An antibody Fv against UPF0235 protein A2731_00670

A lysine stands out from one strand of UPF0235 protein A2731_00670, a protein from the bacterial candidate phyla. It offers a binder both a charged tip and a long hydrocarbon stem, with leucines nearby.

Target sequence: MTKDILIKVTPGASRDKIIEETENYLKIKIKATPTKGRANKALIKFLAEKYKIPASQIEIIKGLTSRNKLVRIYFI

Starting Fv: VH: QVQLVQSGAEVKKPGASVKVSCKASGYTFTNNAMHWVRQAPGQGLEWIGEFFPPLNLINYNEKFKSKATMTVDTSTNTAYMELSSLRSEDTAVYYCASNRPFEFSTPIAYWGQGTLVTVSS VL: DIQMTQSPSSLSASVGDRVTITCSASSSIRIVYWYQQKPGKAPKLLIYDTSNLQSGVPSRFSGSGSGTDYTFTISSLQPEDIATYYCQQYKKDTLTFGQGTKVEIK

Computed backbone of the complex, before any changes:
């Protein structure tokens, strides 16, 4: 079972927070530096904590180098 | 009912350009990826790229990044792919293809009928 | 990019035979899709998310696998199954197809 979420990420914030959330959309700020690899790791960690699942069950499937991402969550 | 209807076959000379159209109907065009895939005669499927409207995202296969330009016209639900600097090895059937409606990352499920582009001197 | 290598490249089997096609990824992936293409036609989706049958697809078709190794099976080959079969994956903003497996009847 999987769920796909459209996510807009703003890196470089003073702390992680959710700006907007709907059923299939999430706008968030992430504390990580704007370096894309670090921002992506920080996003995955944030989502793992939010959904209480291992980070290994979260995948950025579209938009690896974009603020606008499609993220798939695998529920086991 | 989902339909993808492509423009007709084209015959071009080397160095020319061609623009293939793909008109979508039967779903909300702006919710799904539109992919372009080519198949040279007797060969396998080769992904050119995708346009994903929900994220305003364009992904190209690196091989085609300087060859293909994908655009859309949301007012007519039509996707376009332009191929530049055509060579004989660009002779192929070109498909547009879309995911199932309302599913962002599901597989390509709907295919256009294909557009044969022939490049010959 | 992740390469998808199908095996075999072609096969010939009798009606009723069990047919197995494998797809090997150059690095770990999570999901594979399988397509059937008959001559002169666009590809048709058979299996999505590795093991799920697309609506209207006969139950003799199945898929399985994980990591780098994925399998597509026709439990009892029928004359209408003459086609080329492709695996496909999507990861890191890039879609790749396997090279295809041509299936023929003896």
């Amino acid at each position: 079972m999987t769920k796909d979420i459209l996510i807009k990420v703003t890196p470089g914030a003073s702390r992680d927070k959710i700006i907007e959330e709907t059923e299939n959309y999430l706008k968030i700020k992430i504390k990580a530096t704007p370096t894309k690899g670090r921002a992506n790791k920080a996003l995955i960690k944030f989502l793992a904590e939010k959904y209480k699942i291992p980070a290994s069950q979260i995948e950025i499937i579209k938009g690896l180098t974009s603020r606008n991402k499609l993220v798939r969550i695998y529920f086991i | 009912q989902v339909q993808l209807v492509q423009s007709g076959a084209e015959v071009k000379k080397p160095g020319a350009s061609v623009k293939v159209s793909c008109k979508a109907s039967g779903y909300t065009f702006t919710n799904n990826a539109m992919h372009w895939v080519r198949q040279a005669p007797g060969q396998g499927l080769e992904w050119i790229g995708e346009f994903f409207p929900p994220l305003n995202l364009i992904n190209y296969n690196e091989k085609f990044k300087s060859k293909a330009t994908m655009t859309v016209d949301t007012s007519t639900n039509t996707a376009y792919m332009e191929l530049s600097s055509l060579r004989s090895e660009d002779t192929a059937v070109y498909y547009c293809a879309s995911n199932r409606p309302f599913e962002f990352s599901t597989p390509i499920a709907y295919w256009g009928q294909g557009t044969l582009v022939t490049v010959s001197s | 990019d992740i390469q998808m290598t199908q095996s075999p490249s072609s096969l010939s089997a009798s009606v009723g035979d069990r047919v197995t096609i494998t797809c090997s990824a150059s690095s770990s992936i999570r999901i594979v899709y399988w397509y059937q293409q008959k001559p002169g036609k666009a590809p048709k989706l058979l299996i999505y998310d590795t093991s799920n049958l697309q609506s209207g697809v006969p139950s003799r078709f199945s898929g399985s696998g994980s990591g780098t190794d994925y399998t597509f099976t026709i439990s009892s080959l029928q004359p209408e199954d003459i086609a080329t079969y492709y695996c496909q994956q999507y990861k890191k903003d890039t879609l790749t197809f396997g090279q295809g497996t041509k299936v023929e009847i003896k």

All structures and binding effects described here are predicted by computation, and none is measured. Binder residues carry H: or L: for the heavy or light chain, and target residues have no prefix. Numbering is sequential along each chain.

The lysine is K62. In the starting model it forms a salt bridge with H:E50 and lies against H:F52, H:L57, L:Y90 and L:D93. The heavy chain also covers L6 and L70, while the light chain reaches E59, Y74 and the loop at G63 and L64. Each candidate is made from, and compared with, the working design, meaning the best one so far.

1. H:E103S + H:P107Y is predicted to be beneficial. Neither CDR-H3 position holds a steady contact with the target, before or after. Around them, H:T106 takes over a side-chain hydrogen bond to R72 from H:S105, L:I31 meets R72, and L:D93 pairs its backbone with that of I61. Removing a charge and a proline may let the loop settle differently. Both replacements enter the working design.

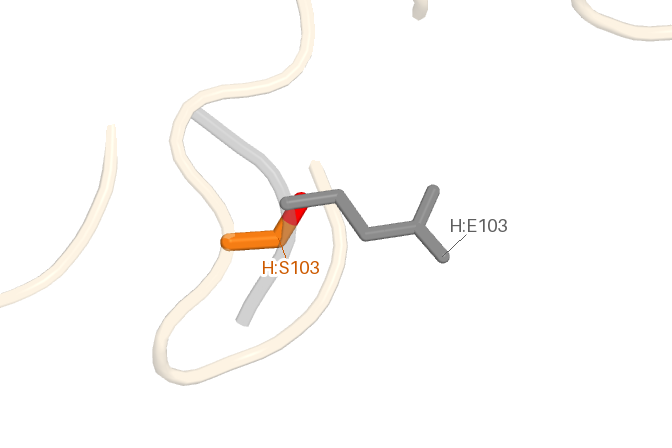
H:E103S is shown with the old side chain gray and the new one orange; target residues, blue in close-ups, are too distant to appear here. Only one of the repeated predictions is pictured each time, with dashes for its possible hydrogen bonds; the description keeps to bonds found in a majority of the models.

2. For H:L55G + L:Y90F, the prediction is deleterious. The CDR-H2 leucine lies against L6, K62, N68, K69 and L70, whereas glycine only grazes N68. H:L57 also loses K62, and H:F104 loses D4. Phenylalanine in CDR-L3 preserves the tyrosine's contact with K62, so the missing leucine side chain is the likelier cause. The pair is dropped.

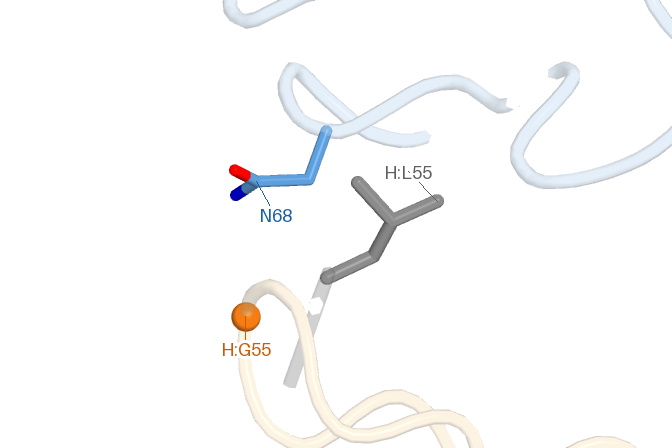
H:L55G is shown near target N68, with the old binder laid onto the new pose.

3. L:I31L + L:K92G has a beneficial predicted effect. In CDR-L1, leucine meets R72 and Y74 just as isoleucine does. In CDR-L3, glycine gives up most of the lysine's contact with L64, and the backbone bond from L:D93 to I61 disappears. These contacts do not account for the gain. Both replacements are carried forward.

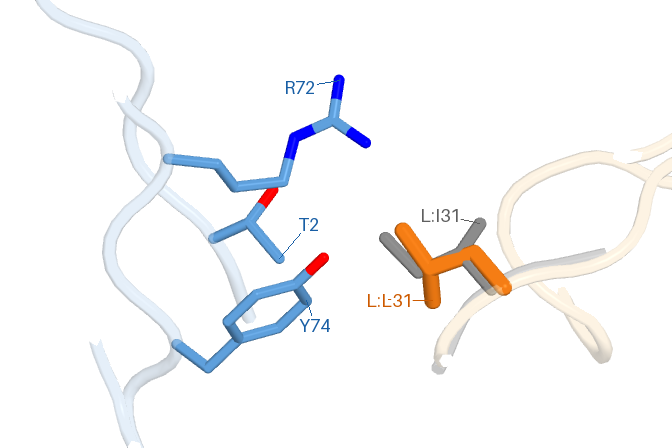
L:I31L is shown with target T2, R72 and Y74.

4. H:E50R + L:K91E is predicted to be strongly deleterious. The candidate cannot be placed reliably on the target, so its contacts are unknown. In the working design L:K91 merely brushes E59, while H:E50 in CDR-H2 pairs with the charge of K62. Arginine would set one positive charge against another, a plausible reason for the loss. Neither replacement is kept.

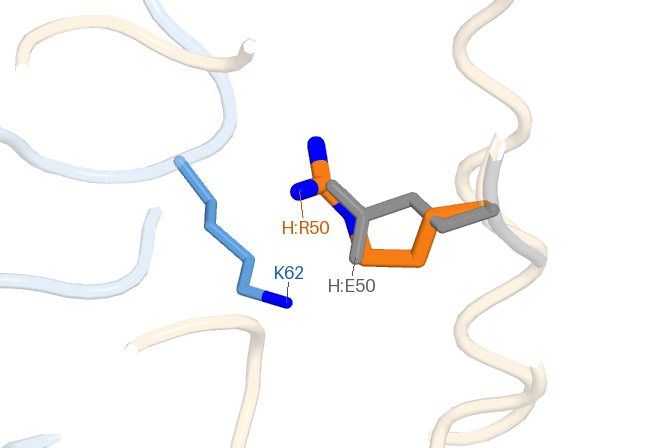
H:E50R is shown beside target K62, with the candidate laid onto the earlier design's pose.

5. The combination H:P53L + H:N56G + H:P101S + L:T94S is predicted to be beneficial. None of these loop positions touches the target steadily in either form, but their neighbors shift. H:L57 gains N68 and H:F102 gains D4 and N24, while H:L55 releases L70. Losing two prolines and adding a glycine may free CDR-H2 and CDR-H3 to present their hydrophobic side chains better. All four join the working design, with no way to apportion credit.

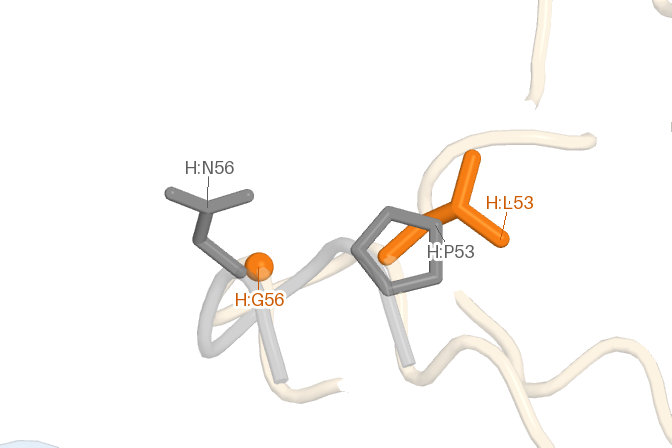
H:P53L + H:N56G is shown, with no target residue near enough to draw.

6. A deleterious effect is predicted for H:F102Q + H:S105D. The CDR-H3 phenylalanine spans D4, L6, N24 and L70, and glutamine holds none of them, although H:F104 picks up L70. H:S105 by now bonds to K62 through both backbone and side chain, and aspartate retains only the backbone bond. Losing either the ring over the leucines or the serine hydroxyl could explain the result. The working design stands.

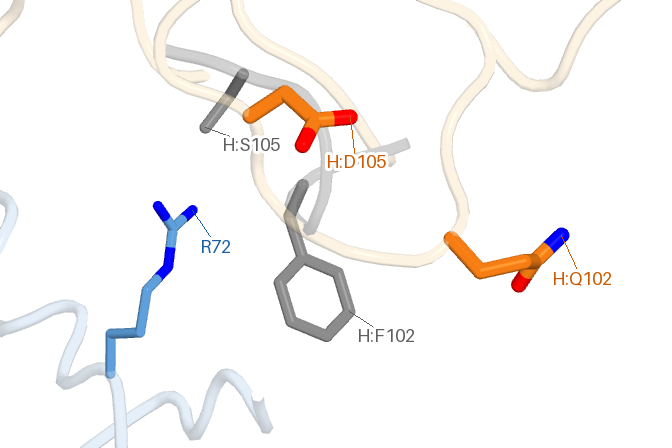
H:F102Q + H:S105D is shown with target R72, the old binder laid onto the new pose.

7. H:F52Y + H:L57S + H:S105L + L:G92M comes out as strongly deleterious in the prediction. H:Y52 keeps L6 and K62 but loses L70. H:L57 rests on K62, G63 and N68, whereas serine scarcely reaches K62. H:L105 trades hydrogen bonds for nonpolar contact with K62 and L70, and L:M92 stays as marginal as glycine. K62 gains polar bonds to L:Y90 and L:D93, which apparently cannot offset the lost bonds and the looser fit of CDR-H2. The candidate is set aside.

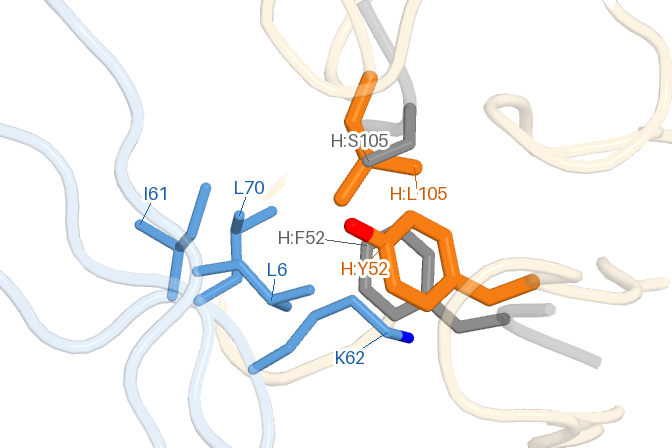
H:F52Y + H:S105L is shown among target L6, I61, K62 and L70.

8. H:F102Y + H:S105D is predicted to be deleterious. Tyrosine keeps the ring against D4, L6 and L70 but loses N24. As in candidate 6, aspartate forfeits the side-chain hydrogen bond to K62, and H:L57 leaves N68. Suspicion falls on the shared aspartate, which forms no salt bridge despite its charge, though the tyrosine may contribute. Neither is retained.

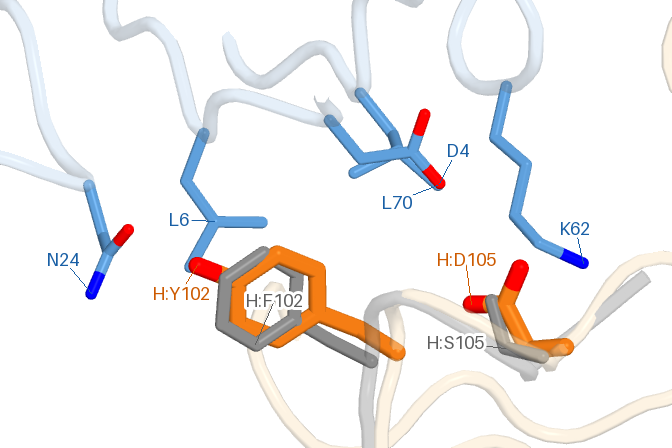
H:F102Y + H:S105D is shown with target D4, L6, N24, K62 and L70.

9. With H:G56N + H:F102W + H:S103R + L:R30N, the predicted effect is neutral. Tryptophan covers the same residues as phenylalanine, H:R103 remains peripheral, and H:N56 stays off the target. In CDR-L1, asparagine keeps the contact with Y74 and exchanges arginine's bond to the S56 backbone for hydrogen bonds to E59 and Y74. These look like even trades, although opposing effects could cancel. The working design is unchanged.

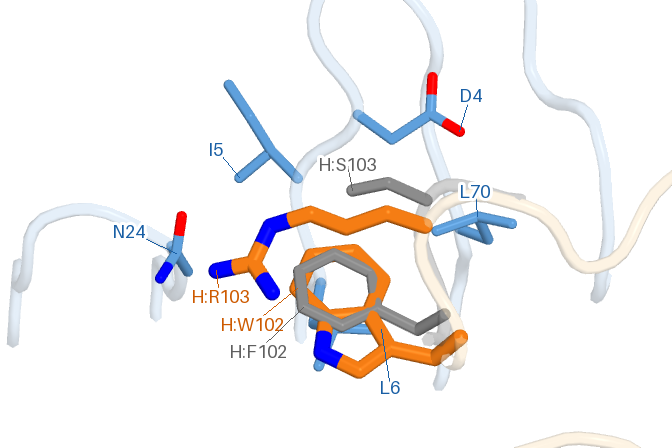
H:F102W + H:S103R is shown with target D4, I5, L6, N24 and L70.

10. H:H35W + H:L57S + H:S103R + L:D93Y is predicted to be strongly deleterious. H:W35 loses the histidine's faint touch on K62, and H:S57 leaves the target altogether, while H:R103 reaches N24. L:D93 hydrogen-bonds to the backbone of G63 and L64; tyrosine adds contact with I61 but keeps only the bond to L64. K62 also loses its close fit with H:E50 and its side-chain bond from H:S105. Disruption around the lysine probably outweighs the additions, and the candidate is dropped.

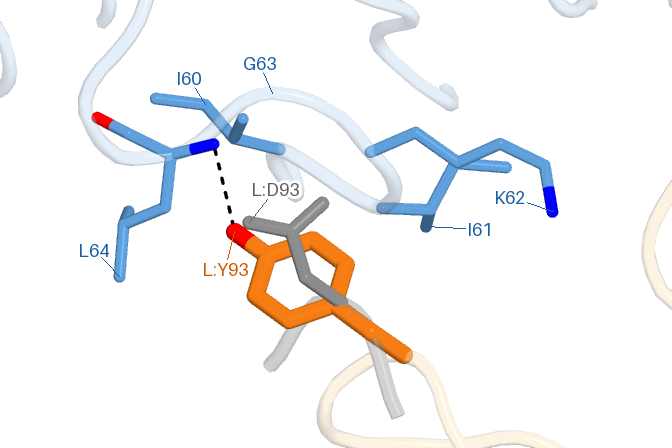
L:D93Y is shown along target I60, I61, K62, G63 and L64.

11. The prediction for H:N32S + L:Q54E is neutral. These positions, in CDR-H1 and CDR-L2, have no lasting contact with the target before or after, which fits the lack of effect. Neither replacement is adopted.

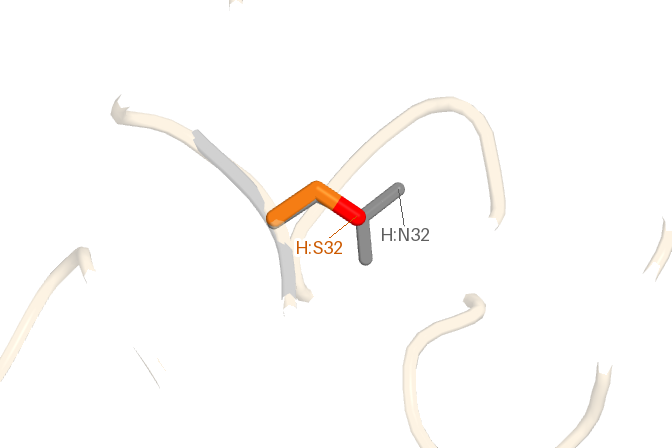
H:N32S is shown, with no target residue in drawing range.

12. H:E50R + H:L55Y + L:L31F + L:G92V has a strongly deleterious predicted effect, and no dependable model of the complex emerges. The replacements remove the acidic partner of K62 and add bulk where H:L55 meets L6, K8, N68 and K69, where L:L31 meets Y74, and where L:G92 skirts I61 and L64. The charge reversal shared with candidate 4 is the leading suspect, though it is never tested alone. The working design stays.

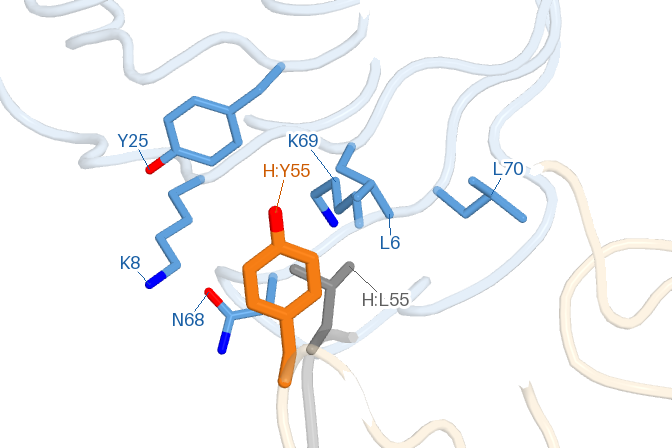
H:L55Y is shown with target L6, K8, Y25, N68, K69 and L70, the candidate laid onto the earlier design's pose.

13. H:L57Y + H:F102W is predicted to be deleterious. Tyrosine keeps K62 and G63 and adds a bond to the G63 backbone, but loses N68. Tryptophan extends the phenylalanine's reach to I5. Meanwhile H:F52 loses L70 and H:P54 loses L6. Since tryptophan appears in neutral candidate 9, the tyrosine seems more likely responsible, perhaps by unsettling CDR-H2. The pair is not kept.

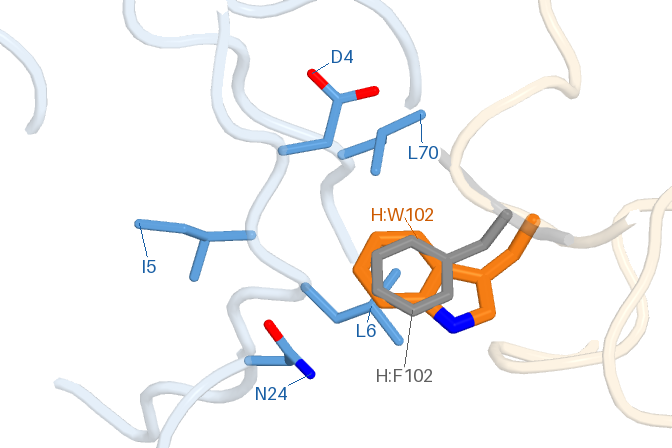
H:F102W is shown against target D4, I5, L6, N24 and L70.

14. For H:L57H + L:D93V, the predicted effect is strongly deleterious. Histidine only skims the surface that leucine fills. Valine still touches K62, but its side chain cannot accept hydrogen bonds, and those to the G63 and L64 backbone vanish. H:S105 also loses both bonds to K62. Both chains appear to loosen their hold on the lysine and its adjoining loop, and the candidate is discarded.

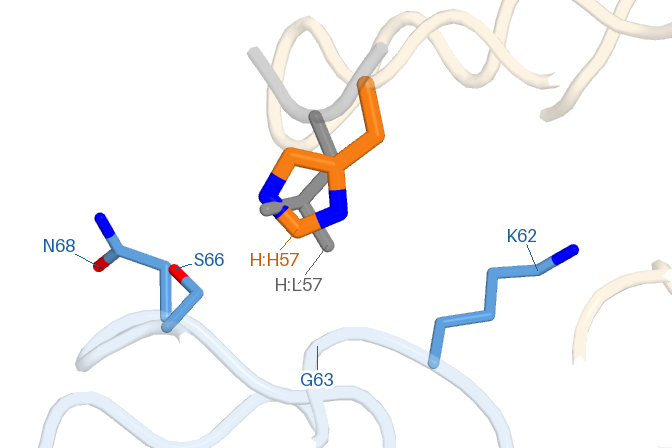
H:L57H is shown with target K62, G63, S66 and N68.

15. H:L57F + L:Y90M is predicted to be strongly deleterious. Phenylalanine retains K62 and G63 but misses N68, suggesting that shape matters here as well as hydrophobicity. Methionine keeps the tyrosine's contact with K62 but not with I61, and H:S105 loses its side-chain bond to K62. The two replacements cannot be judged separately, and neither is carried forward.

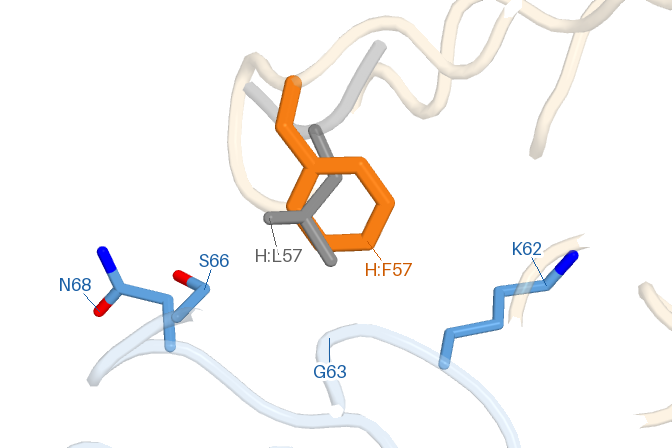
H:L57F is shown beside target K62, G63, S66 and N68.

The best design overall is candidate 5, which is predicted to be far better than the start and has a confidently modelled interface. It carries H:P53L + H:N56G + H:P101S + H:E103S + H:P107Y + L:I31L + L:K92G + L:T94S.

Final Fv: VH: QVQLVQSGAEVKKPGASVKVSCKASGYTFTNNAMHWVRQAPGQGLEWIGEFFLPLGLINYNEKFKSKATMTVDTSTNTAYMELSSLRSEDTAVYYCASNRSFSFSTYIAYWGQGTLVTVSS VL: DIQMTQSPSSLSASVGDRVTITCSASSSIRLVYWYQQKPGKAPKLLIYDTSNLQSGVPSRFSGSGSGTDYTFTISSLQPEDIATYYCQQYKGDSLTFGQGTKVEIK

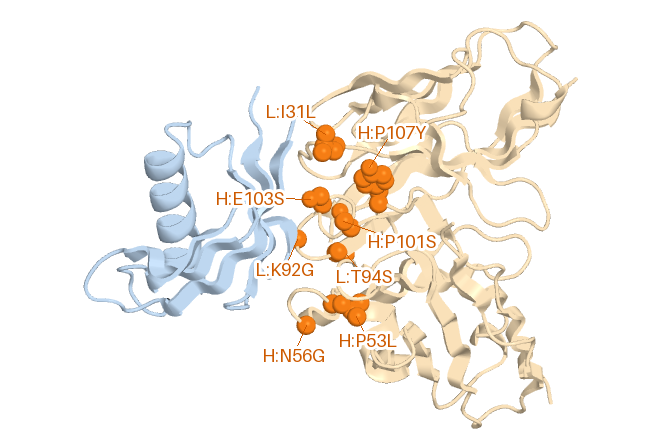
The whole final complex is shown with the target pale blue, the binder pale orange and the side chains that differ from the start as orange spheres.

For this target, the predictions favor a binder that encloses K62. That means an acid at H:50 for its charge, a small hydroxyl side chain at H:105 for hydrogen bonding, and the rings of H:F52 and L:Y90 alongside it. The adjoining target loop is best served by leucine at H:57, reaching N68, and aspartate at L:93, bonding to the backbone of G63 and L64.

The patch around L6 and L70 calls for nonpolar cover from H:F52, H:P54, H:L55 and an aromatic residue at H:102, with phenylalanine retained and tryptophan tolerated in one combination. H:T106 bonds to R72, while L:L31 and a polar residue at L:30 meet Y74. The predicted gains come mostly with replacements beside the contact residues, including the removal of loop prolines.

The predictions disfavor arginine at H:50, glycine at H:55, serine or a ring at H:57, glutamine at H:102, aspartate or leucine at H:105, methionine at L:90 and loss of the aspartate at L:93. Because every candidate combines replacements, each of these preferences remains an inference.